A binder for this site on Granulicatella acylphosphatase faces a chemically mixed surface. A helix presents acidic and basic side chains alongside a tyrosine and an alanine, with leucine and isoleucine on the neighboring strands. The problem is to cover the nonpolar parts while keeping the polar groups satisfied, whether by the binder or by water. All structures and binding effects described here came from computation, and none was measured.

The target sequence: MITLRLRVWGLVQGVGFRFYTKRLADQLQINGMVKNKIDASVEIIVQDTPERAYAFVDRVKTSPPSPYAKIRSSTLEIIENEPIYKGFSIYY

The starting binder, a 115-residue nanobody (VHH): QVQLQESGGGLVQAGGSLRLSCAASGSITGIGLVTWYRQAPGKQREWVATMLRSGDTDYASSVEGRFTLSRDNAKNTVYLQMNSLKPEDTAVYYCNLFYDGKFYWGQGTQVTVSS

The two are predicted to dock like this:
């Protein structure tokens, strides 16, 4: 089990990005969350087996779930001491 | 379909080096996302390292700075260069490939590090 934080910048807020990210995560049964940040970025937390978590991140970065979104930059980091996520939720 | 073959394991003294290979063959036009795991006797499988399709790499803290991923796209092969090996690195090493929406596993290769 690994927890990854993906943060994306670009045209990522106000374009349905969180909704489409949750829909993709539910289809793939990925645990985690997605949240808009004050700096106009989107934060995505993925918690799963390493191969599934990295596969999800790869899909989001190379084929963004929202057809209107454009990711111009991103960061990815492994994080610790997060709660156990059951399912994938939009946080506010 | 796609088959994975790990190779390069063996016996080495502490402080030594080995290079593992994860070679993909079959209906494949490029190496995808590759993840290495290891499993020591009586322990749970442990994540070691991942190479994304972009070529970006992430490592477990226990191996960072000692292990390095690389790939040869012409051979559909990912390499795990293991330097400064420790007895704690003794395990069966497995590669996992994510390609065309599917996960593939190799059979594993044994690495034994003696003191």

Residues are numbered sequentially along each chain, with no antibody numbering scheme. Both chains have an aspartate at position 58, so the owner matters.

In the starting model, the binder's framework Trp47 lay across target Ile2, Pro50, Tyr54 and Ile78, while framework Tyr37 touched Pro50 and hydrogen-bonded to Glu51. Binder Leu33, Thr50, Leu52 and Asp58 surrounded target Tyr54, and binder Arg53 formed a salt bridge with target Asp58. From CDR3, Asn96, Phe98 and Phe103 together covered target Glu51, Arg52 and Ala55. Each variant was made from, and compared with, the best design so far, called the parent. All edits are in the binder.

## Variant 1: position 29

Thr29→Asp, in CDR1, left the design about as good a predicted binder as the parent. Neither side chain held a steady contact with the target, so the added charge had no evident partner. Binder Trp105 came to rest against target Glu51, with no clear benefit, and the edit was not kept.

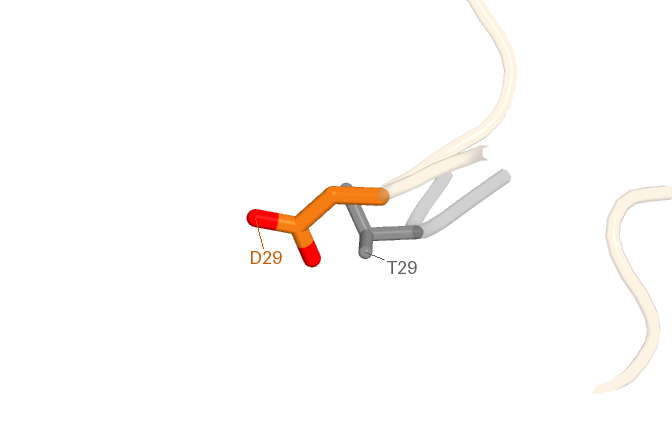
Thr29→Asp, with no target residue near enough to draw; close-ups show the old side chain in gray, the new one in orange and target residues in blue. Only one of the repeated predictions is pictured each time, with dashes for its possible hydrogen bonds; a bond that most other predictions lack is treated as absent in the text.

## Variant 2: position 58

Asp58→Gln, in CDR2, gave a better predicted binder. The aspartate had touched target Tyr54 and hydrogen-bonded to it. Glutamine did the same, but also reached target Leu76, lying against it and hydrogen-bonding to its backbone. Elsewhere, binder Arg53 gained contact with target Thr62.

Glutamine is a carbon longer than aspartate, and its neutral amide can donate hydrogen bonds as well as accept them. That reach probably let it link the target's helix to the adjacent strand. This variant became the parent.

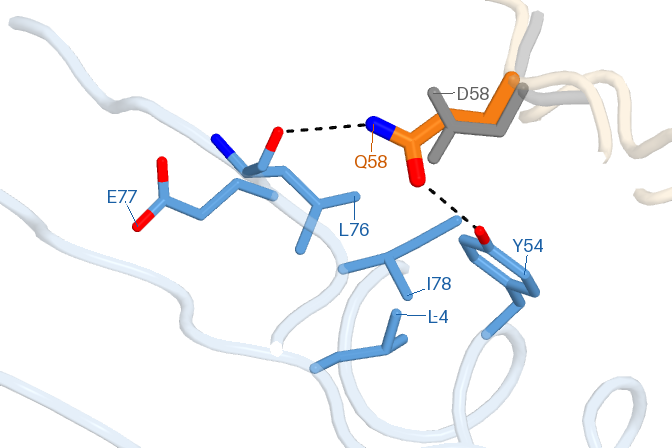
Asp58→Gln, shown with target Tyr54, Leu76, Glu77 and Ile78.

## Variant 3: positions 33 and 103

Leu33→Ile + Phe103→Ser produced a much poorer predicted binder. In CDR1, isoleucine touched the same target residues as leucine had: Tyr54, Ala55 and Asp58. In CDR3, phenylalanine had covered target Glu51, Arg52 and Ala55, whereas serine made no lasting contact.

Even charged residues have nonpolar stems that a broad ring can lie against. Losing that cover is the likelier cause, although the edits were not tested separately. Both were dropped.

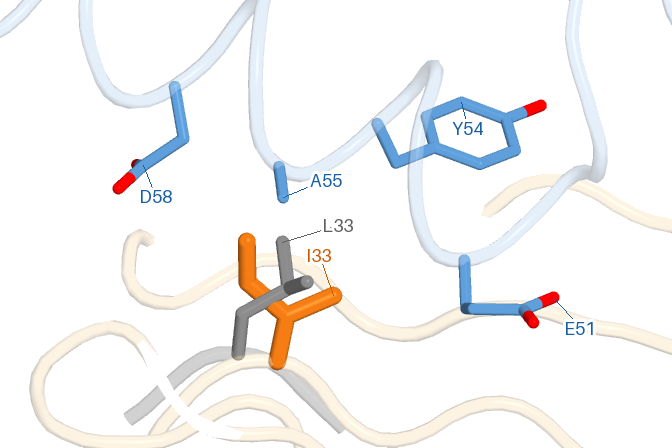
Leu33→Ile, shown with target Glu51, Tyr54, Ala55 and Asp58.

## Variant 4: positions 52 and 103

With Leu52→Phe + Phe103→Met, the design was a far poorer predicted binder. In the parent, CDR2's Leu52 sat against target Tyr54, and Phe103 spanned target Glu51, Arg52 and Ala55. The variant could not be placed on the target with confidence, so its contacts offer no explanation. Crowding by the new ring or loss of the old one could have contributed. The parent stayed.

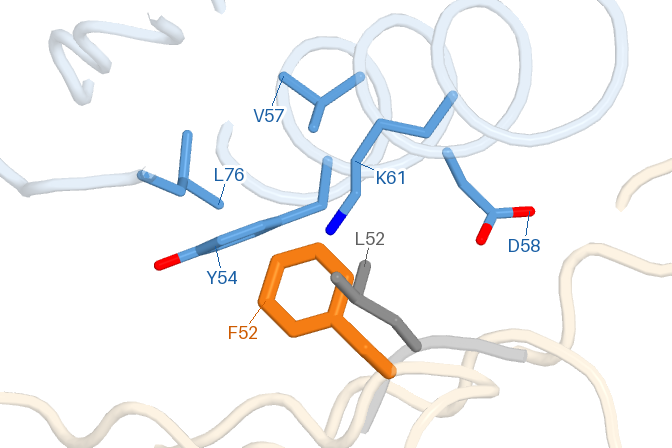
Leu52→Phe, shown with target Tyr54, Val57, Asp58, Lys61 and Leu76.

## Variant 5: positions 52 and 103

Leu52→Met + Phe103→Leu also made a poorer predicted binder. Methionine kept the contact with target Tyr54 and extended to Leu76. Leucine at 103, however, touched only target Glu51, giving up Arg52 and Ala55.

Every variant that replaced Phe103 fared worse, which suggests that a flat aromatic face suited this patch better than a smaller or more flexible group. Each carried a second edit, so that remains an inference. Neither edit here was retained.

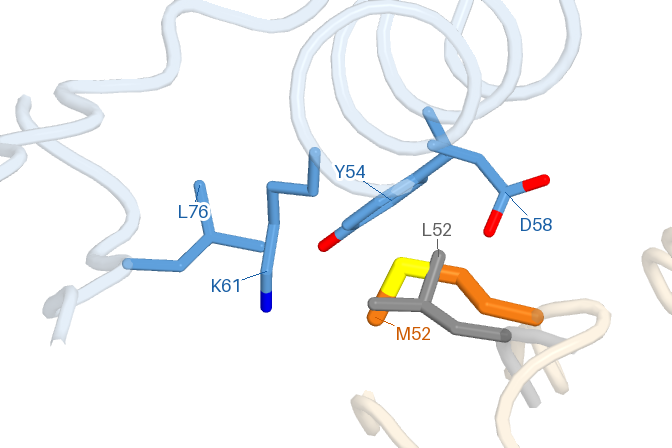
Leu52→Met, shown with target Tyr54, Asp58, Lys61 and Leu76.

## Variant 6: position 53

Arg53→Ser, in CDR2, yielded a better predicted binder. Arginine had lain against target Asp58 and Thr62, forming a salt bridge with the first and a hydrogen bond with the second, while its own backbone also bonded to Asp58. Serine kept that backbone bond and added one from its hydroxyl to the same aspartate. The Thr62 contacts disappeared, as did binder Leu33's contact with target Asp58.

An exposed salt bridge can be worth little once a long side chain has been immobilized and both charges partly stripped of water. Serine may have satisfied the carboxylate at lower cost. It was carried forward with Gln58.

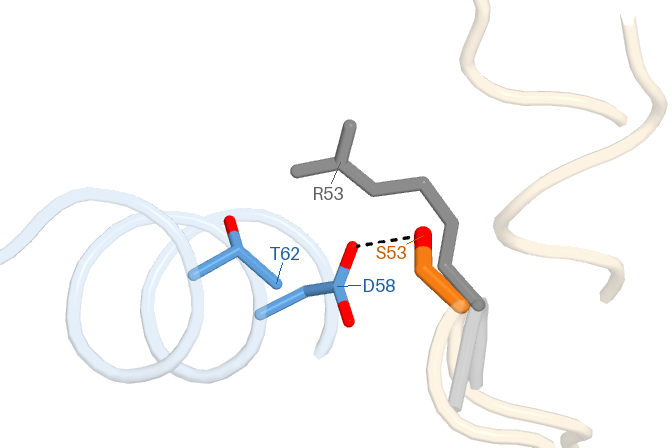
Arg53→Ser, shown with target Asp58 and Thr62.

## Variant 7: position 35

A poorer predicted binder came from Thr35→Lys, in CDR1. Threonine had only grazed target Glu51. Lysine pressed against Glu51 and Tyr54, but formed no salt bridge with the glutamate.

Binder Leu33 regained target Asp58, yet binder Tyr37 lost Pro50, Leu52 lost Tyr54, and Phe103 lost Arg52. The long, charged side chain seems to have disturbed its neighbors' fit without finding a partner for its charge. Threonine stayed.

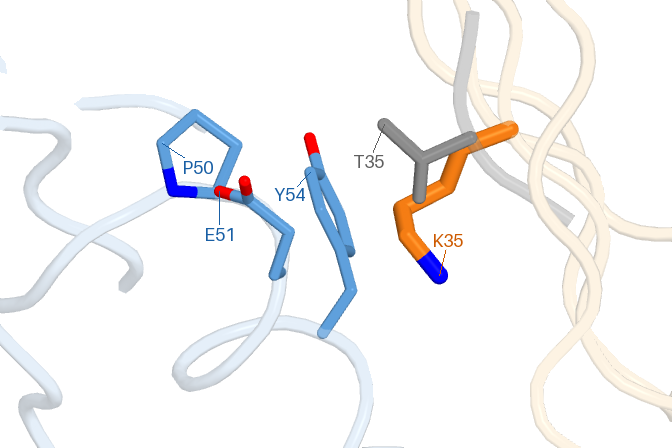
Thr35→Lys, shown with target Pro50, Glu51 and Tyr54.

## Variant 8: position 53

Ser53→Leu made the design a poorer predicted binder. The backbone hydrogen bond to target Asp58 survived, but leucine could not replace the hydroxyl's bond, and binder Leu33's renewed contact with that aspartate did not compensate. Serine's advantage therefore probably involved a compact hydrogen-bond donor, beyond the mere removal of arginine. The edit was discarded.

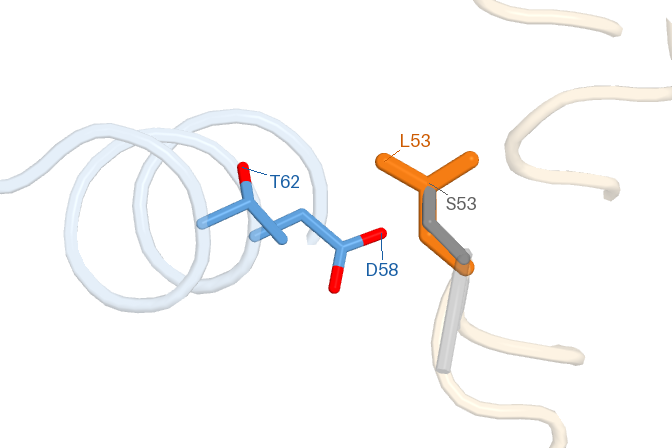
Ser53→Leu, shown with target Asp58 and Thr62.

## Variant 9: position 56

After Asp56→Glu, in CDR2, the design was neither a better nor a poorer predicted binder. Both acids formed a salt bridge with target Lys61, whose flexible side chain could presumably meet either length. The parent kept its aspartate.

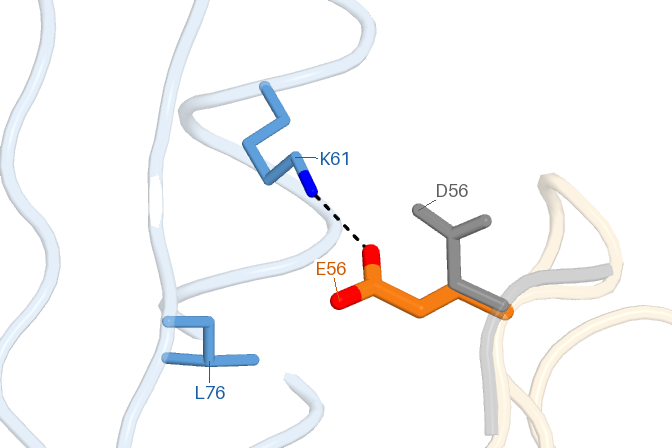
Asp56→Glu, shown with target Lys61 and Leu76.

## Variant 10: positions 53 and 58

Ser53→Arg + Gln58→Asn resulted in a much poorer predicted binder. Arginine recovered its salt bridge with target Asp58 and its contacts with Thr62, but the hydrogen bonds that serine's backbone and hydroxyl had made to Asp58 were gone. Asparagine held on to target Tyr54 and lost Leu76 entirely.

Asparagine has glutamine's amide on a shorter stem, so the lost contact points to the importance of reach. Arginine had already compared unfavorably with serine, and both edits plausibly contributed. Neither was kept.

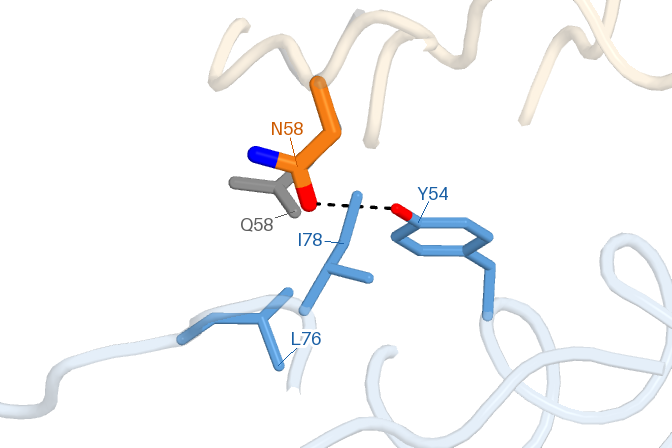
Gln58→Asn, shown with target Tyr54, Leu76 and Ile78.

## Variant 11: position 99

Tyr99→His, in CDR3, gave an essentially equivalent predicted binder. Although it sat next to Phe98, which touched target Ala55, neither ring at 99 engaged the target consistently. Belonging to a binding loop did not make it an interface residue, and tyrosine remained.

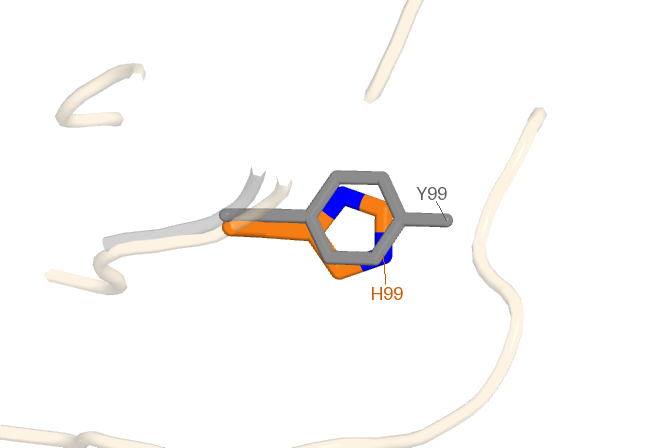
Tyr99→His, with no target residue near enough to draw.

## Variant 12: positions 54 and 96

Ser54→Asp + Asn96→Leu led to a better predicted binder. In CDR2, serine had only brushed target Asp58, whereas the new aspartate formed a salt bridge with target Lys61, joining binder Asp56. In CDR3, asparagine had been in marginal contact with target Glu51, and leucine settled against it.

Binder Leu33 gained contact with target Asp58, and binder Leu52 with Leu76. Meanwhile, binder Tyr37 lost its hydrogen bond to the backbone of Glu51, and Phe103 lost Ala55. Added charge pairing and nonpolar cover of the glutamate's stem are both plausible gains, but neither edit was tested alone. Both entered the parent.

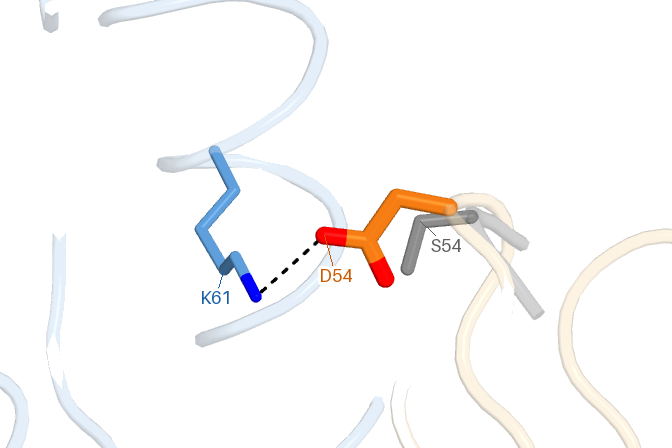
Ser54→Asp, shown with target Lys61.

## Variant 13: positions 53 and 98

The combination Ser53→Tyr + Phe98→Trp was a poorer predicted binder. Tyrosine retained the backbone bond to target Asp58 and touched Thr62, but lost the side-chain bond that serine had made. In CDR3, tryptophan contacted target Ala55 just as phenylalanine had, with no new partner for its extra bulk.

The result fits a preference for a short donor at 53, though tryptophan may share the blame. The parent was unchanged.

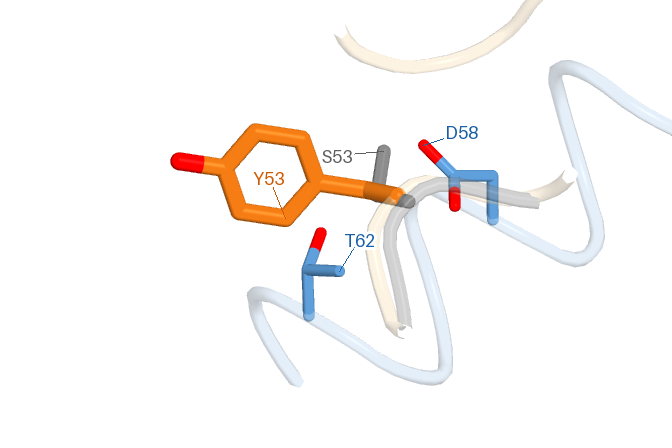
Ser53→Tyr, shown with target Asp58 and Thr62.

## Variant 14: position 56

Asp56→Glu, now with Asp54 nearby, again gave a predicted binder on a par with the parent. Glutamate preserved the salt bridge to target Lys61 and this time also touched Leu76. The extra contact brought no evident gain, so aspartate stayed.

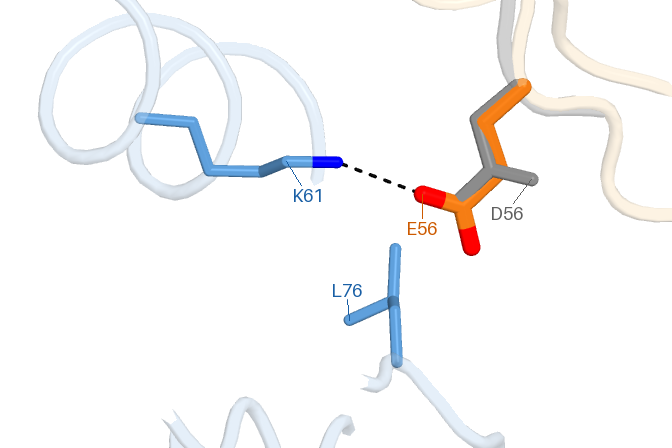
Asp56→Glu in the newer parent, shown with target Lys61 and Leu76.

## Variant 15: position 56

With Asp56→Trp came a poorer predicted binder. The indole lay against target Leu76, but the salt bridge from this position to Lys61 was lost, and binder Leu52 no longer touched target Asp58 or Leu76. Since both acids had done equally well, the lost charge, displacement of Leu52 by the large ring, or both probably explain the decline. Tryptophan was rejected.

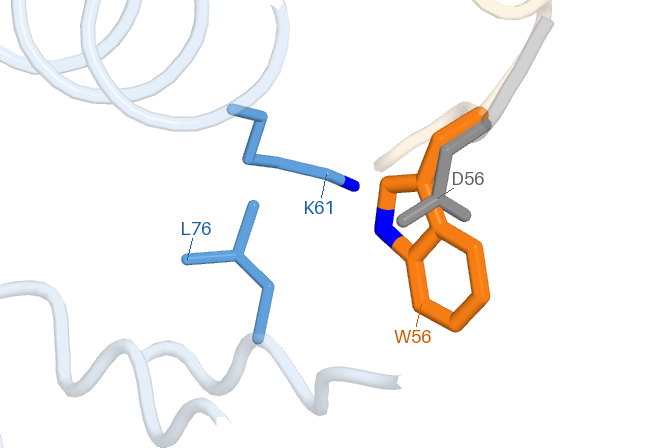
Asp56→Trp, shown with target Lys61 and Leu76.

## Variant 16: positions 58 and 96

Gln58→Asn + Leu96→Asn left the design a poorer predicted binder. Asn58 again kept target Tyr54 but fell short of Leu76, while Asn96 hardly reached target Glu51. Binder Tyr37 recovered its hydrogen bond to the backbone of Glu51 but no longer lay closely against that residue, and binder Phe103 regained target Ala55.

Because shortening position 58 could itself account for the decline, this did not establish what Leu96 was worth. Neither edit was adopted.

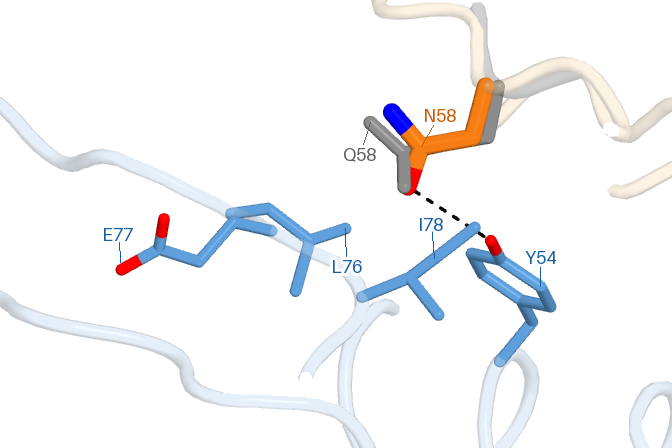
Gln58→Asn in the newer parent, shown with target Tyr54, Leu76, Glu77 and Ile78.

## What the target wanted

The best design overall was variant 12, carrying Arg53→Ser + Ser54→Asp + Asp58→Gln + Asn96→Leu. It was a far better predicted binder than the starting nanobody, and its interface was modelled with confidence.

Its sequence: QVQLQESGGGLVQAGGSLRLSCAASGSITGIGLVTWYRQAPGKQREWVATMLSDGDTQYASSVEGRFTLSRDNAKNTVYLQMNSLKPEDTAVYYCLLFYDGKFYWGQGTQVTVSS

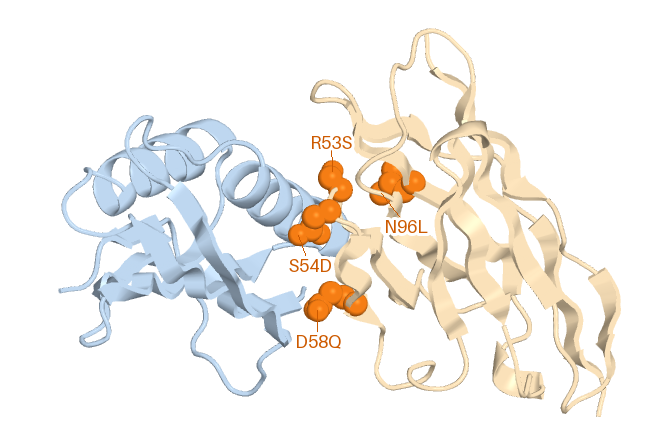
The whole final complex, with the target in pale blue, the binder in pale orange and side chains that differ from the start as orange spheres.

The predictions favored nonpolar cover along the target's helix and onto its strands. Binder Trp47 lay over target Ile2, Pro50, Tyr54 and Ile78, and binder Tyr37 held Pro50 and Glu51, though neither was varied. Binder Leu33 and Thr50 flanked target Tyr54, Leu52 met Asp58 and Leu76, and Phe98 covered Ala55. An aromatic ring at binder 103 appeared to suit target Glu51 and Arg52.

The clearest preferences were for polar groups of suitable length: glutamine at binder 58 to span target Tyr54 and the Leu76 backbone, serine at 53 to bond to target Asp58, and either acid at 56 to pair with target Lys61. Aspartate at 54, also facing Lys61, and leucine at 96, against target Glu51, were supported only as a pair.

The predictions argued against bulky residues at binder 53, lysine at 35 and tryptophan at 56, and, less directly, against shortening Gln58 or replacing Phe103. Edits at 29 and 99, away from the contact surface, made no appreciable difference. New contacts were not favored when they came at the expense of a well-placed hydrogen bond or a neighbor's fit.